Substitutions in an antibody Fv designed against the bacterial ribosomal silencing factor RsfS

Target, RsfS: MQGTELQQFVIDKLEDSKAQDIVSIDVRGKSNITDCMVICTGTSNRHLMSVAHNLVDDCREAGIMPLGVEGQGISDWIIVDLGELMVHVMQEDSRRMYELEKLWS

Starting Fv, with heavy (HC) and light (LC) chains each numbered sequentially: VH: EVQLVESGGGLVQPGGSLKLSCAASGFTFSSYSFNWVRQAPGKGLEWVARILNRGLLYDTYYADSVKDRFTISRDDSKNTAYLQMNNLKTEDTAVYYCARGPGGDLAPFDYWGQGTLVTVSS VL: QTVVTQEPSLTVSPGGTVTLTCGSSTGAESGGRQFNWVQQKPGQAPRGLIGSKNNLFSGTPARFSGSLLGGKAALTLSGVQPEDEAEYYCLLVTITYVVFGGGTKLTVL

Here is the predicted structure of the unmutated complex.
Amino acid sequence: MQGTELQQFVIDKLEDSKAQDIVSIDVRGKSNITDCMVICTGTSNRHLMSVAHNLVDDCREAGIMPLGVEGQGISDWIIVDLGELMVHVMQEDSRRMYELEKLWS
Amino acid sequence: EVQLVESGGGLVQPGGSLKLSCAASGFTFSSYSFNWVRQAPGKGLEWVARILNRGLLYDTYYADSVKDRFTISRDDSKNTAYLQMNNLKTEDTAVYYCARGPGGDLAPFDYWGQGTLVTVSS
Amino acid sequence: QTVVTQEPSLTVSPGGTVTLTCGSSTGAESGGRQFNWVQQKPGQAPRGLIGSKNNLFSGTPARFSGSLLGGKAALTLSGVQPEDEAEYYCLLVTITYVVFGGGTKLTVL
């Protein structure tokens, strides 16, 4: 599973976990690190951890092995590295503070 | 124990070059962004440059005073950040500190190194 | 050009309470979460005290607290100790840049 199929799979799983304000940003031509940034919002530290863990579990069940998961624990920002997708799960305040959409849009 | 150790400082003539290193240990290096901050003798702290982590595409940012002369980089496999300084000027004379920045939490600039002295003098 | 402004110096008696302020030319943002505090004792490297408004870093004594006062970031020391004599830097942190204030020299008499 790759490309737009993987992107749609990830978006669907984030929606299943009740992540809010899901945004995709195509970064091909801007970076060699990944193809797409997916950014979403969780409502609490517990919710962020649940969203990230559920995504990791769902990816593993589908045969997609994450390259890394960072910011686990008591964090307001978790990054799930899927290689061609970089998934950011953020609390609202941190998402507004860092303005990641502006950096890459 | 979190540690940041700067090295590579020294005496250099104006127009010269130096490369600073910041060796890190005691934490997951790849989760953090890194900053160089300098302090001229008897002066306050001045931010120089930062490099973001892999999840933020290793993007780099510079103070206007060093833009186009300095280059920040990192090697996550060596747990080390770098500052390449070219076309050095006497006003670049300072102690250069490495400090870790935001990653997946709200604890920016919590740990600093002890600094390395750069002296730019004829 | 963002400028971060701090009191140049303040004096407090041991056991007293003092508040250091930090204003930016762009005003308070995100409820003060972009403001951070760093301590530097004479002859030493800086160390972080408080991040993101009032997140006390490991090793920061409980007598330190951060807040937002009248659109400025504020660092309050309650029950000041002689070892708190230091220079205190406020900094505004964004993803693309960092701006330090000029520092406040705190004297404990």

All structures and binding changes were predicted computationally, and none was confirmed by measurement.

(1) HC D105P was predicted to roughly match its parent, the starting Fv, which was retained. In CDR-H3, Asp105 had only grazed target Tyr98, whereas proline packed against target Trp77, and LC Arg33 gained contact with target Met97. These added contacts brought no evident advantage.

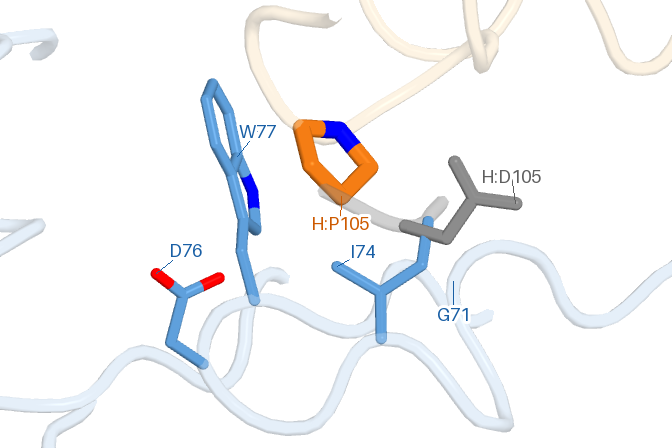
HC D105P near target Gly71, Ile74, Asp76 and Trp77, with the parent laid onto the new pose (old side chain gray, new orange, target residues blue). Each close-up shows one of several predicted models, with close polar atoms joined by dashes; a bond that most other predictions lack is treated as absent in the text.

(2) The model suggested that LC Q34I+I95Y left affinity far lower than before, and the parent was kept. Gln34 in CDR-L1 had rested on target Met97, and Ile95 in CDR-L3 on target Leu103, both helical residues. The mutant could not be placed reliably, so neither its contacts nor the substitution responsible could be identified.

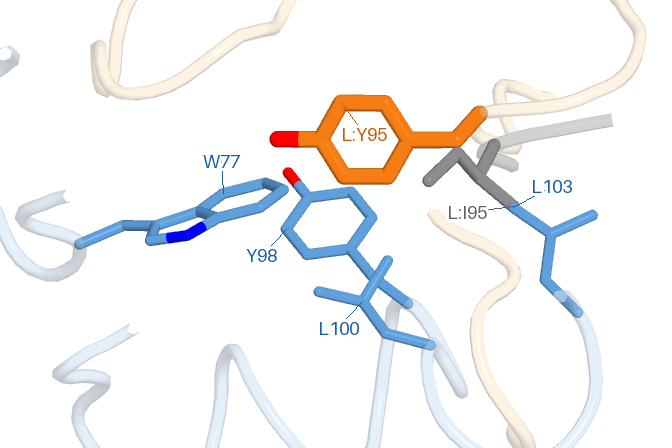
LC I95Y with target Trp77, Tyr98, Leu100 and Leu103.

(3) HC L56W + LC I95L appeared highly detrimental to predicted binding and was dropped. In the parent, CDR-H2 Leu56 nestled among target Trp77, His88, Leu100 and Trp104, while LC Ile95 met target Leu103. Tryptophan may have been too bulky for the leucine's site, but the uncertain pose and the second substitution left this unresolved.

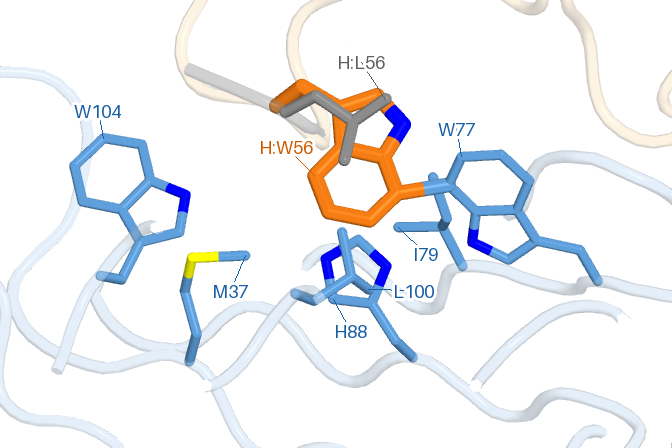
HC L56W with target Trp77, His88, Leu100 and Trp104.

(4) HC R54L+D59W was predicted to underperform the parent by a wide margin and was discarded. In CDR-H2, Arg54 had lain against target Ile33 and formed a salt bridge with target Asp81, and Asp59 had hydrogen-bonded to target Trp104. Leucine cannot supply that charge pairing, a plausible cost, although no dependable pose was obtained.

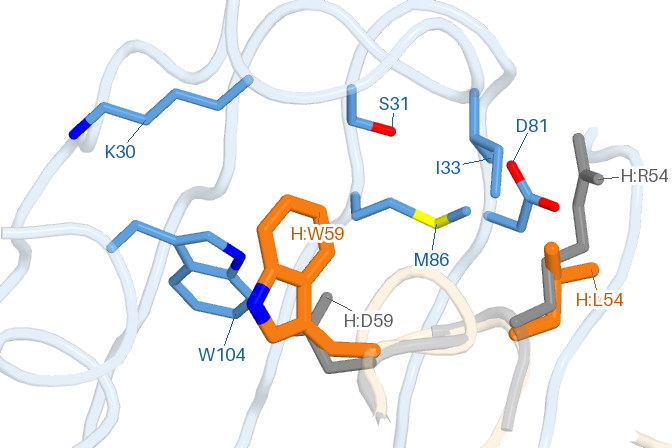
HC R54L+D59W with target Lys30, Ile33, Asp81 and Trp104.

(5) Modelled affinity was higher after HC G104V + LC R33Y, and this mutant became the parent. CDR-H3 Gly104 had scarcely reached target Trp77, whereas valine packed against target Gly71, Ile74 and Trp77. HC Leu106 also gained contact with target Ser94. LC Arg33 had leaned on target Asp93, but its replacement only brushed target Met97. The valine's added nonpolar surface was a plausible source of the gain, although it was not tested alone.

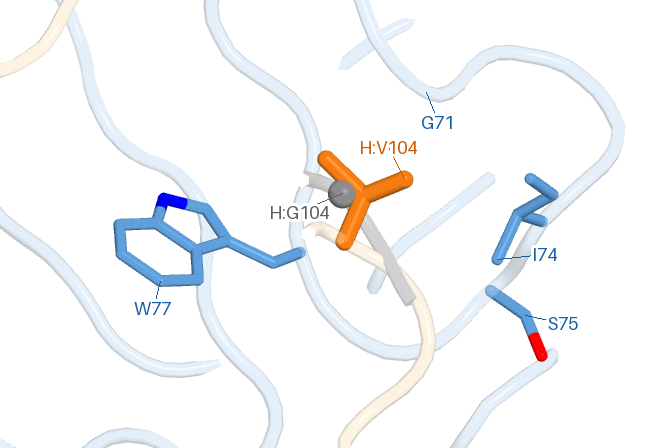
HC G104V with target Gly71, Ile74, Ser75 and Trp77.

(6) LC I95R appeared detrimental to computed binding and was not kept. Like isoleucine, arginine contacted target Tyr98 and Leu103, and it added a salt bridge to target Glu99. Elsewhere, HC Val104 reached target Ile79, but HC Ser30 lost its hydrogen bond to target Glu70 and HC Leu106 lost target Asp76. The new charge pair apparently did not offset these losses or the cost of bringing a charge against a hydrophobic patch.

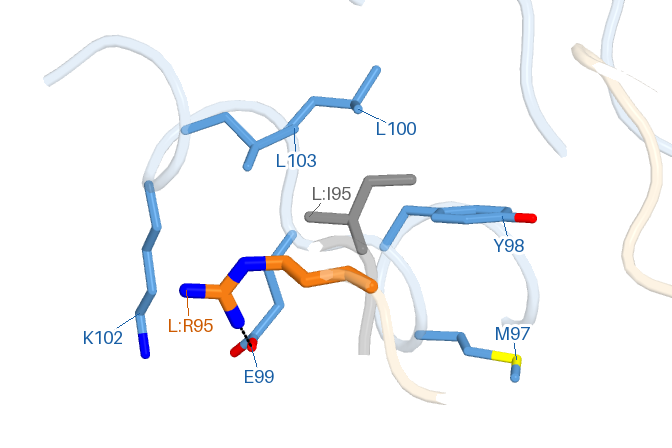
LC I95R with target Tyr98, Glu99, Leu100 and Leu103.

(7) HC N53T stood about level with the parent in the predictions and was not adopted. CDR-H2 Asn53 had made marginal contact with target Ile79, while threonine hydrogen-bonded to target Glu70. The HC Gly55 backbone also bonded to that glutamate, and HC Val104 gained target Glu70 and Ile79. In exchange, HC Ser30, Leu56 and Leu57 lost contact with target Glu70, Leu100 and Ser31, respectively, so gains and losses seemed to cancel.

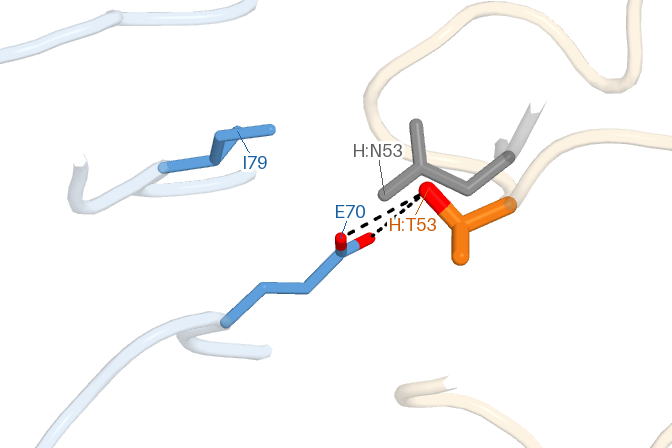
HC N53T with target Glu70 and Ile79.

(8) The model indicated much lower affinity after HC L106Y, and the parent remained. CDR-H3 Leu106 had fitted against target Asp76, Ser94 and Tyr98, whereas tyrosine met target Met97 and Tyr98 in a shifted pose. The larger, rigid ring probably could not occupy the leucine's space without displacing the Fv.

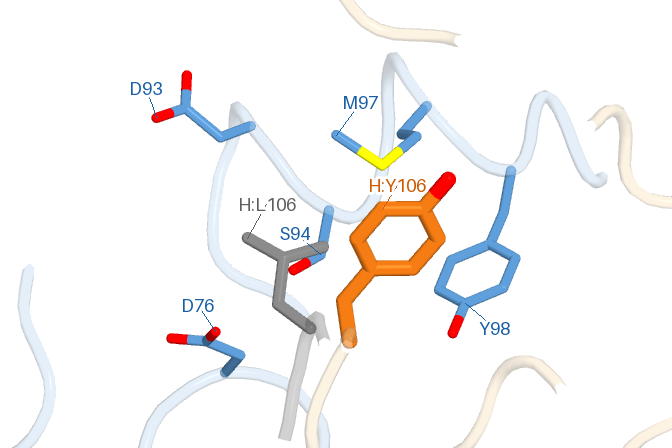
HC L106Y with target Asp76, Ser94, Met97 and Tyr98.

(9) LC G31D appeared beneficial to predicted binding and was carried forward. CDR-L1 Gly31 had made no lasting contact, whereas aspartate formed a salt bridge with target Arg96. The gain probably came from adding a complementary charge at an unused position without sacrificing existing contacts.

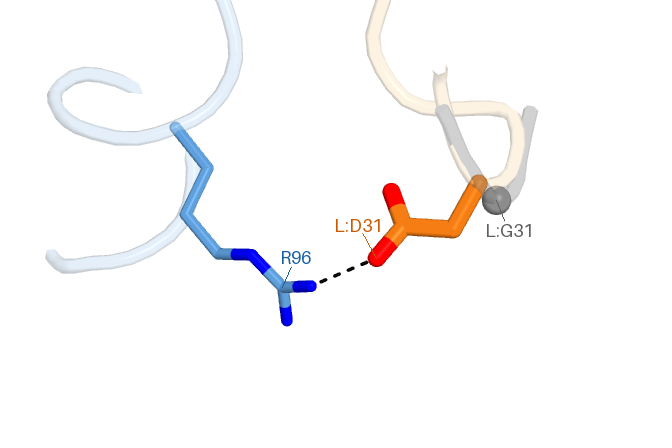
LC G31D with target Arg96.

(10) HC Y32W+L56R was predicted to fall far below the new parent and was set aside. CDR-H1 Tyr32 had skimmed target Ile74, and tryptophan found no stable partner. HC Arg56 kept target Trp77 but exchanged His88, Leu100 and Trp104 for Ile79 and a salt bridge to Glu70. The pose moved, HC Asn53 replaced HC Ser30 in bonding to target Glu70, and HC Leu57 and Leu106 lost target Val27 and Asp76, respectively. Vacating the largely hydrophobic site was a likely cost, though not an isolated one.

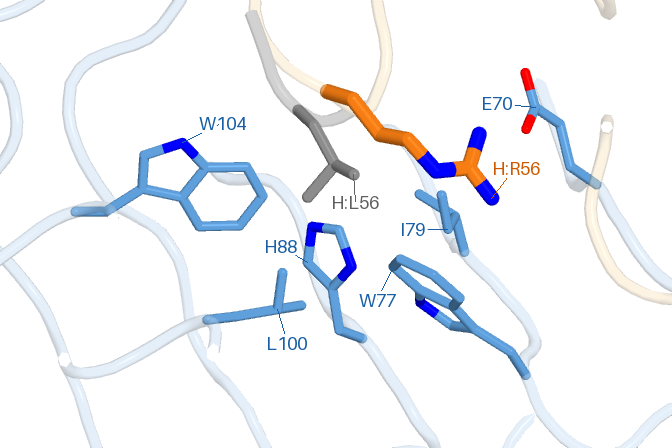
HC L56R with target Glu70, Trp77, Ile79, His88, Leu100 and Trp104.

(11) According to the model, HC S31K+D59W lowered affinity, so the parent was unchanged. HC Ser31 had lightly touched target Glu70 and Gly71, and lysine packed against the glutamate. HC position 59 traded its hydrogen bond to target Trp104 for packing against target Lys30. HC Leu57, Tyr61 and Val104 gained contacts with target Thr34, Leu103 and Ser75, respectively, but HC Ser30 lost its bond to target Glu70. The lost hydrogen bonds may have outweighed these additions.

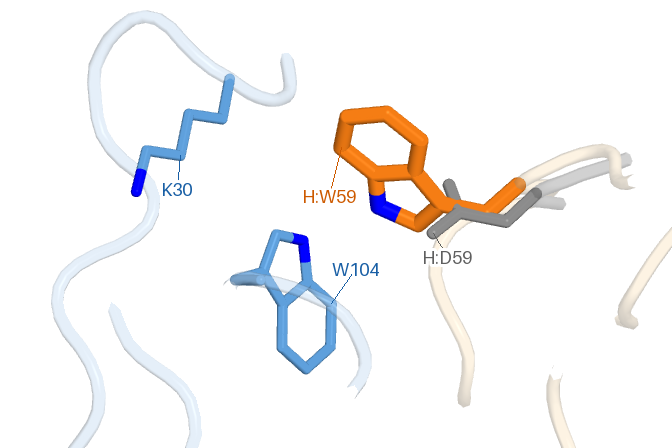
HC D59W with target Lys30 and Trp104.

(12) LC Y33R, a return to the starting residue, appeared unfavorable for predicted binding and was rejected. In this parent, tyrosine hydrogen-bonded to target Asp93 and lay against Asp93, Arg96 and Met97. Arginine kept only Met97 of these and bonded to target Ser94. The HC Val104 backbone gained a bond to target Ser75, but HC Leu57 lost target Val27 and LC Asp31 lost its salt bridge to target Arg96, perhaps disturbed by the added positive charge.

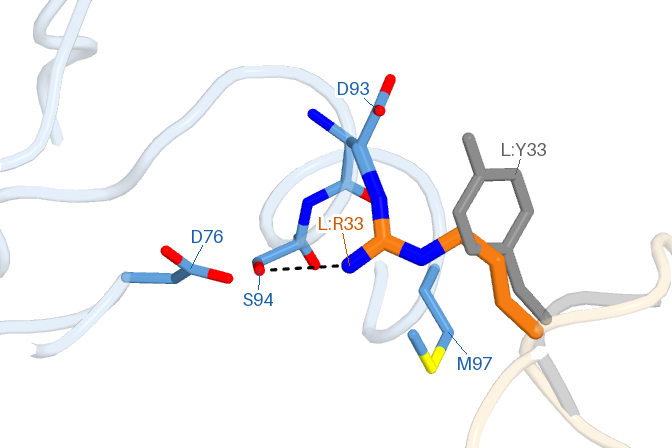
LC Y33R with target Asp76, Asp93, Ser94 and Met97, the parent laid onto the new pose.

(13) HC G55L + LC D31M was computed to underperform the parent severely and was dropped. The HC Gly55 backbone had hydrogen-bonded to target His88, whereas leucine packed against target Glu70, Ile79, Asp81 and Met86. LC Met31 gave up the salt bridge to target Arg96. HC Val104 gained target Ser75 and Ile79, and LC Lys53 paired with target Asp76, but HC Leu56 lost target His88 and Leu100, and HC Ser30 lost target Glu70. Both a disturbed CDR-H2 and the missing charge could have contributed.

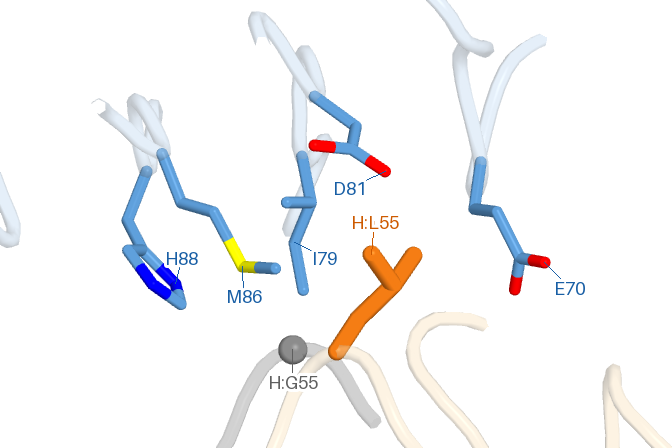
HC G55L with target Glu70, Ile79, Asp81, Met86 and His88.

(14) The model suggested that HC S30H + LC I95P left affinity lower than before, and the parent was retained. Histidine preserved the serine's hydrogen bond to target Glu70. Proline kept the isoleucine's contacts with target Tyr98 and Leu103 but exchanged Leu100 for Glu99. Poorer hydrophobic packing was a possible cause, although the histidine could not be excluded.

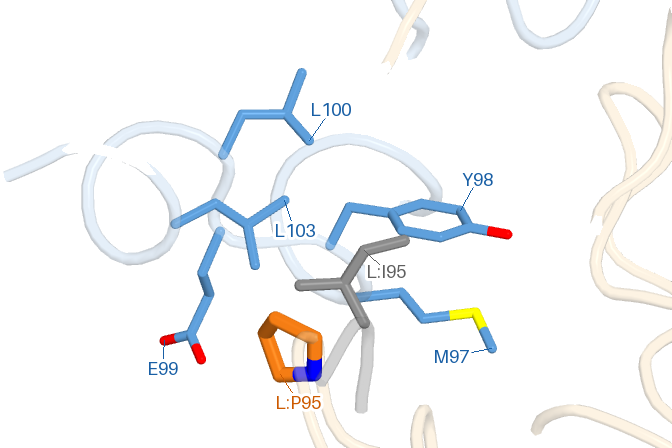
LC I95P with target Tyr98, Glu99, Leu100 and Leu103.

(15) LC Y33F+V98T appeared beneficial to modelled binding, and this mutant became the parent. LC Tyr33 had engaged target Asp93, Arg96 and Met97, but phenylalanine, lacking the hydroxyl, held no persistent contact. Neither valine nor threonine at CDR-L3 position 98 consistently reached the target. The contacts did not explain the improvement.

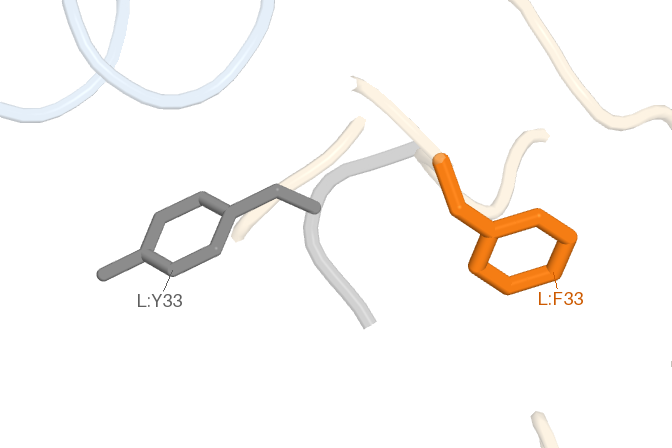
LC Y33F, the parent laid onto the new pose, with no target residue near enough to draw.

(16) HC Y58T + LC D31I was predicted to trail the parent greatly and was discarded. CDR-H2 Tyr58 had rested on target Ile33, while LC Asp31 no longer made a stable contact in this parent. Loss of aromatic packing or of the charge might have mattered, but the mutant's pose was too uncertain to tell.

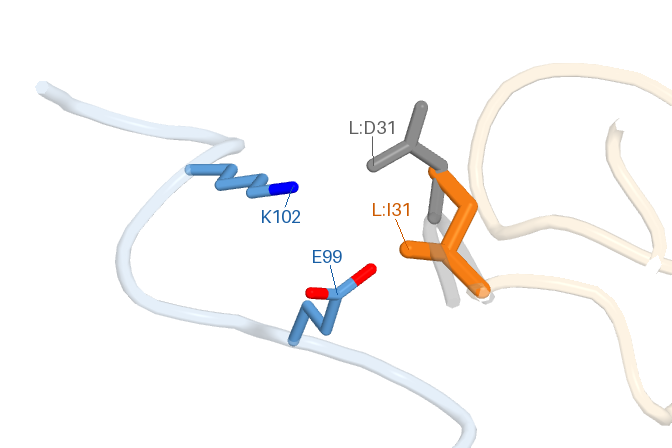
LC D31I with target Glu99 and Lys102, the mutant laid onto the parent's pose.

(17) HC V104L + LC S52P left modelled affinity about where it was, and the parent stayed. HC Val104 had packed only against target Gly71 in this parent, and leucine added Glu70, Trp77 and Ile79. In CDR-L2, proline reached target Met97, where serine had lacked a steady partner. LC Gln34 lost that methionine and LC Ile95 lost target Leu100, possibly offsetting the gains.

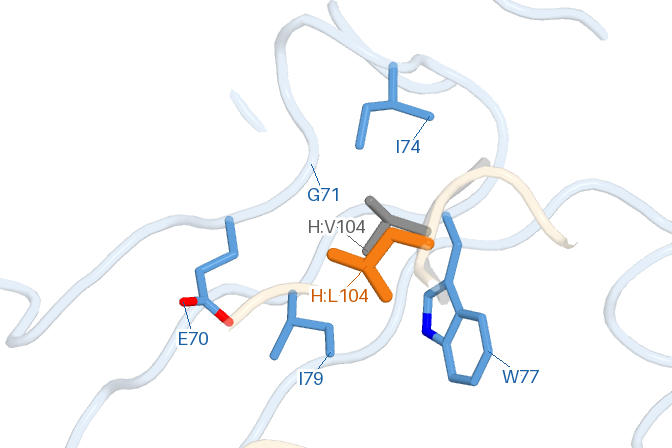
HC V104L with target Glu70, Gly71, Trp77 and Ile79.

(18) HC V104F + LC I95P appeared strongly detrimental to predicted binding and was not kept. Phenylalanine extended the valine's contact with target Gly71 to Glu70, Trp77 and Ile79. Proline retained target Tyr98 and Leu103 but lost Trp77 and Leu100. HC Leu56 exchanged target His88 for Tyr98, and LC Gln34 lost target Met97. Proline had also lost target Leu100 in mutant 14, suggesting a recurring cost, to which the bulky ring may have added.

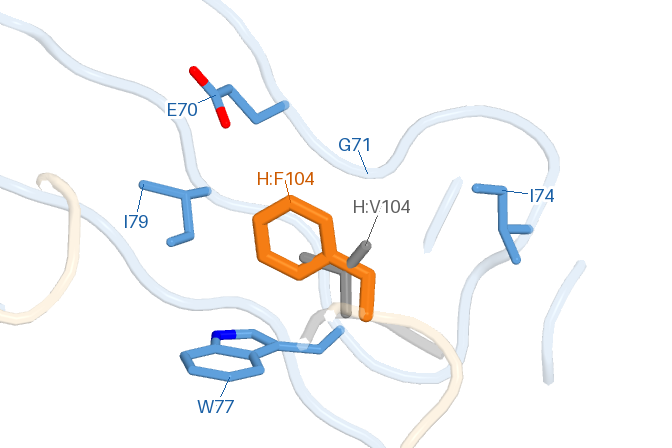
HC V104F with target Glu70, Gly71, Trp77 and Ile79.

The best design was mutant 15, predicted to bind far better than the starting Fv, from which it differed by HC G104V and LC G31D+R33F+V98T.

Final Fv: VH: EVQLVESGGGLVQPGGSLKLSCAASGFTFSSYSFNWVRQAPGKGLEWVARILNRGLLYDTYYADSVKDRFTISRDDSKNTAYLQMNNLKTEDTAVYYCARGPGVDLAPFDYWGQGTLVTVSS VL: QTVVTQEPSLTVSPGGTVTLTCGSSTGAESDGFQFNWVQQKPGQAPRGLIGSKNNLFSGTPARFSGSLLGGKAALTLSGVQPEDEAEYYCLLVTITYTVFGGGTKLTVL

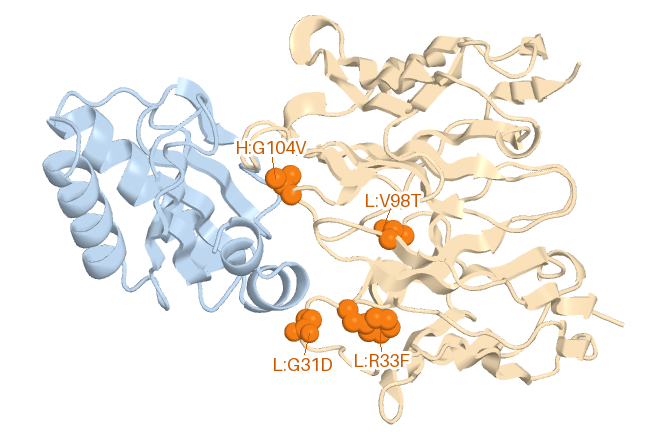
The final complex, with RsfS pale blue, the Fv pale orange and side chains that differ from the start as orange spheres.

In the confidently modelled final interface, CDR-H2 carried much of the contact. The predictions favored retaining a positive charge at HC 54 opposite target Asp81, glycine at HC 55 with its backbone bonded to target His88, and leucine at HC 56 among target Trp77, His88, Leu100 and Trp104. HC Leu57 and Tyr58 covered the region around target Ile33, and HC Ser30 hydrogen-bonded to target Glu70. Support for these preferences came from contacts and paired substitutions, so individual contributions remained uncertain.

Elsewhere, the predictions favored moderately sized aliphatic side chains: valine, or perhaps leucine, at HC 104 beside target Gly71, leucine at HC 106 against target Asp76, Ser94 and Tyr98, and isoleucine at LC 95 against target Trp77, Tyr98, Leu100 and Leu103. An aromatic residue was preferred to arginine at LC 33. Aspartate helped at LC 31, although its salt bridge did not persist. The predictions argued against larger rings at HC 56 and 106, arginine in the hydrophobic sites, proline at LC 95, and new contacts gained at the expense of established ones.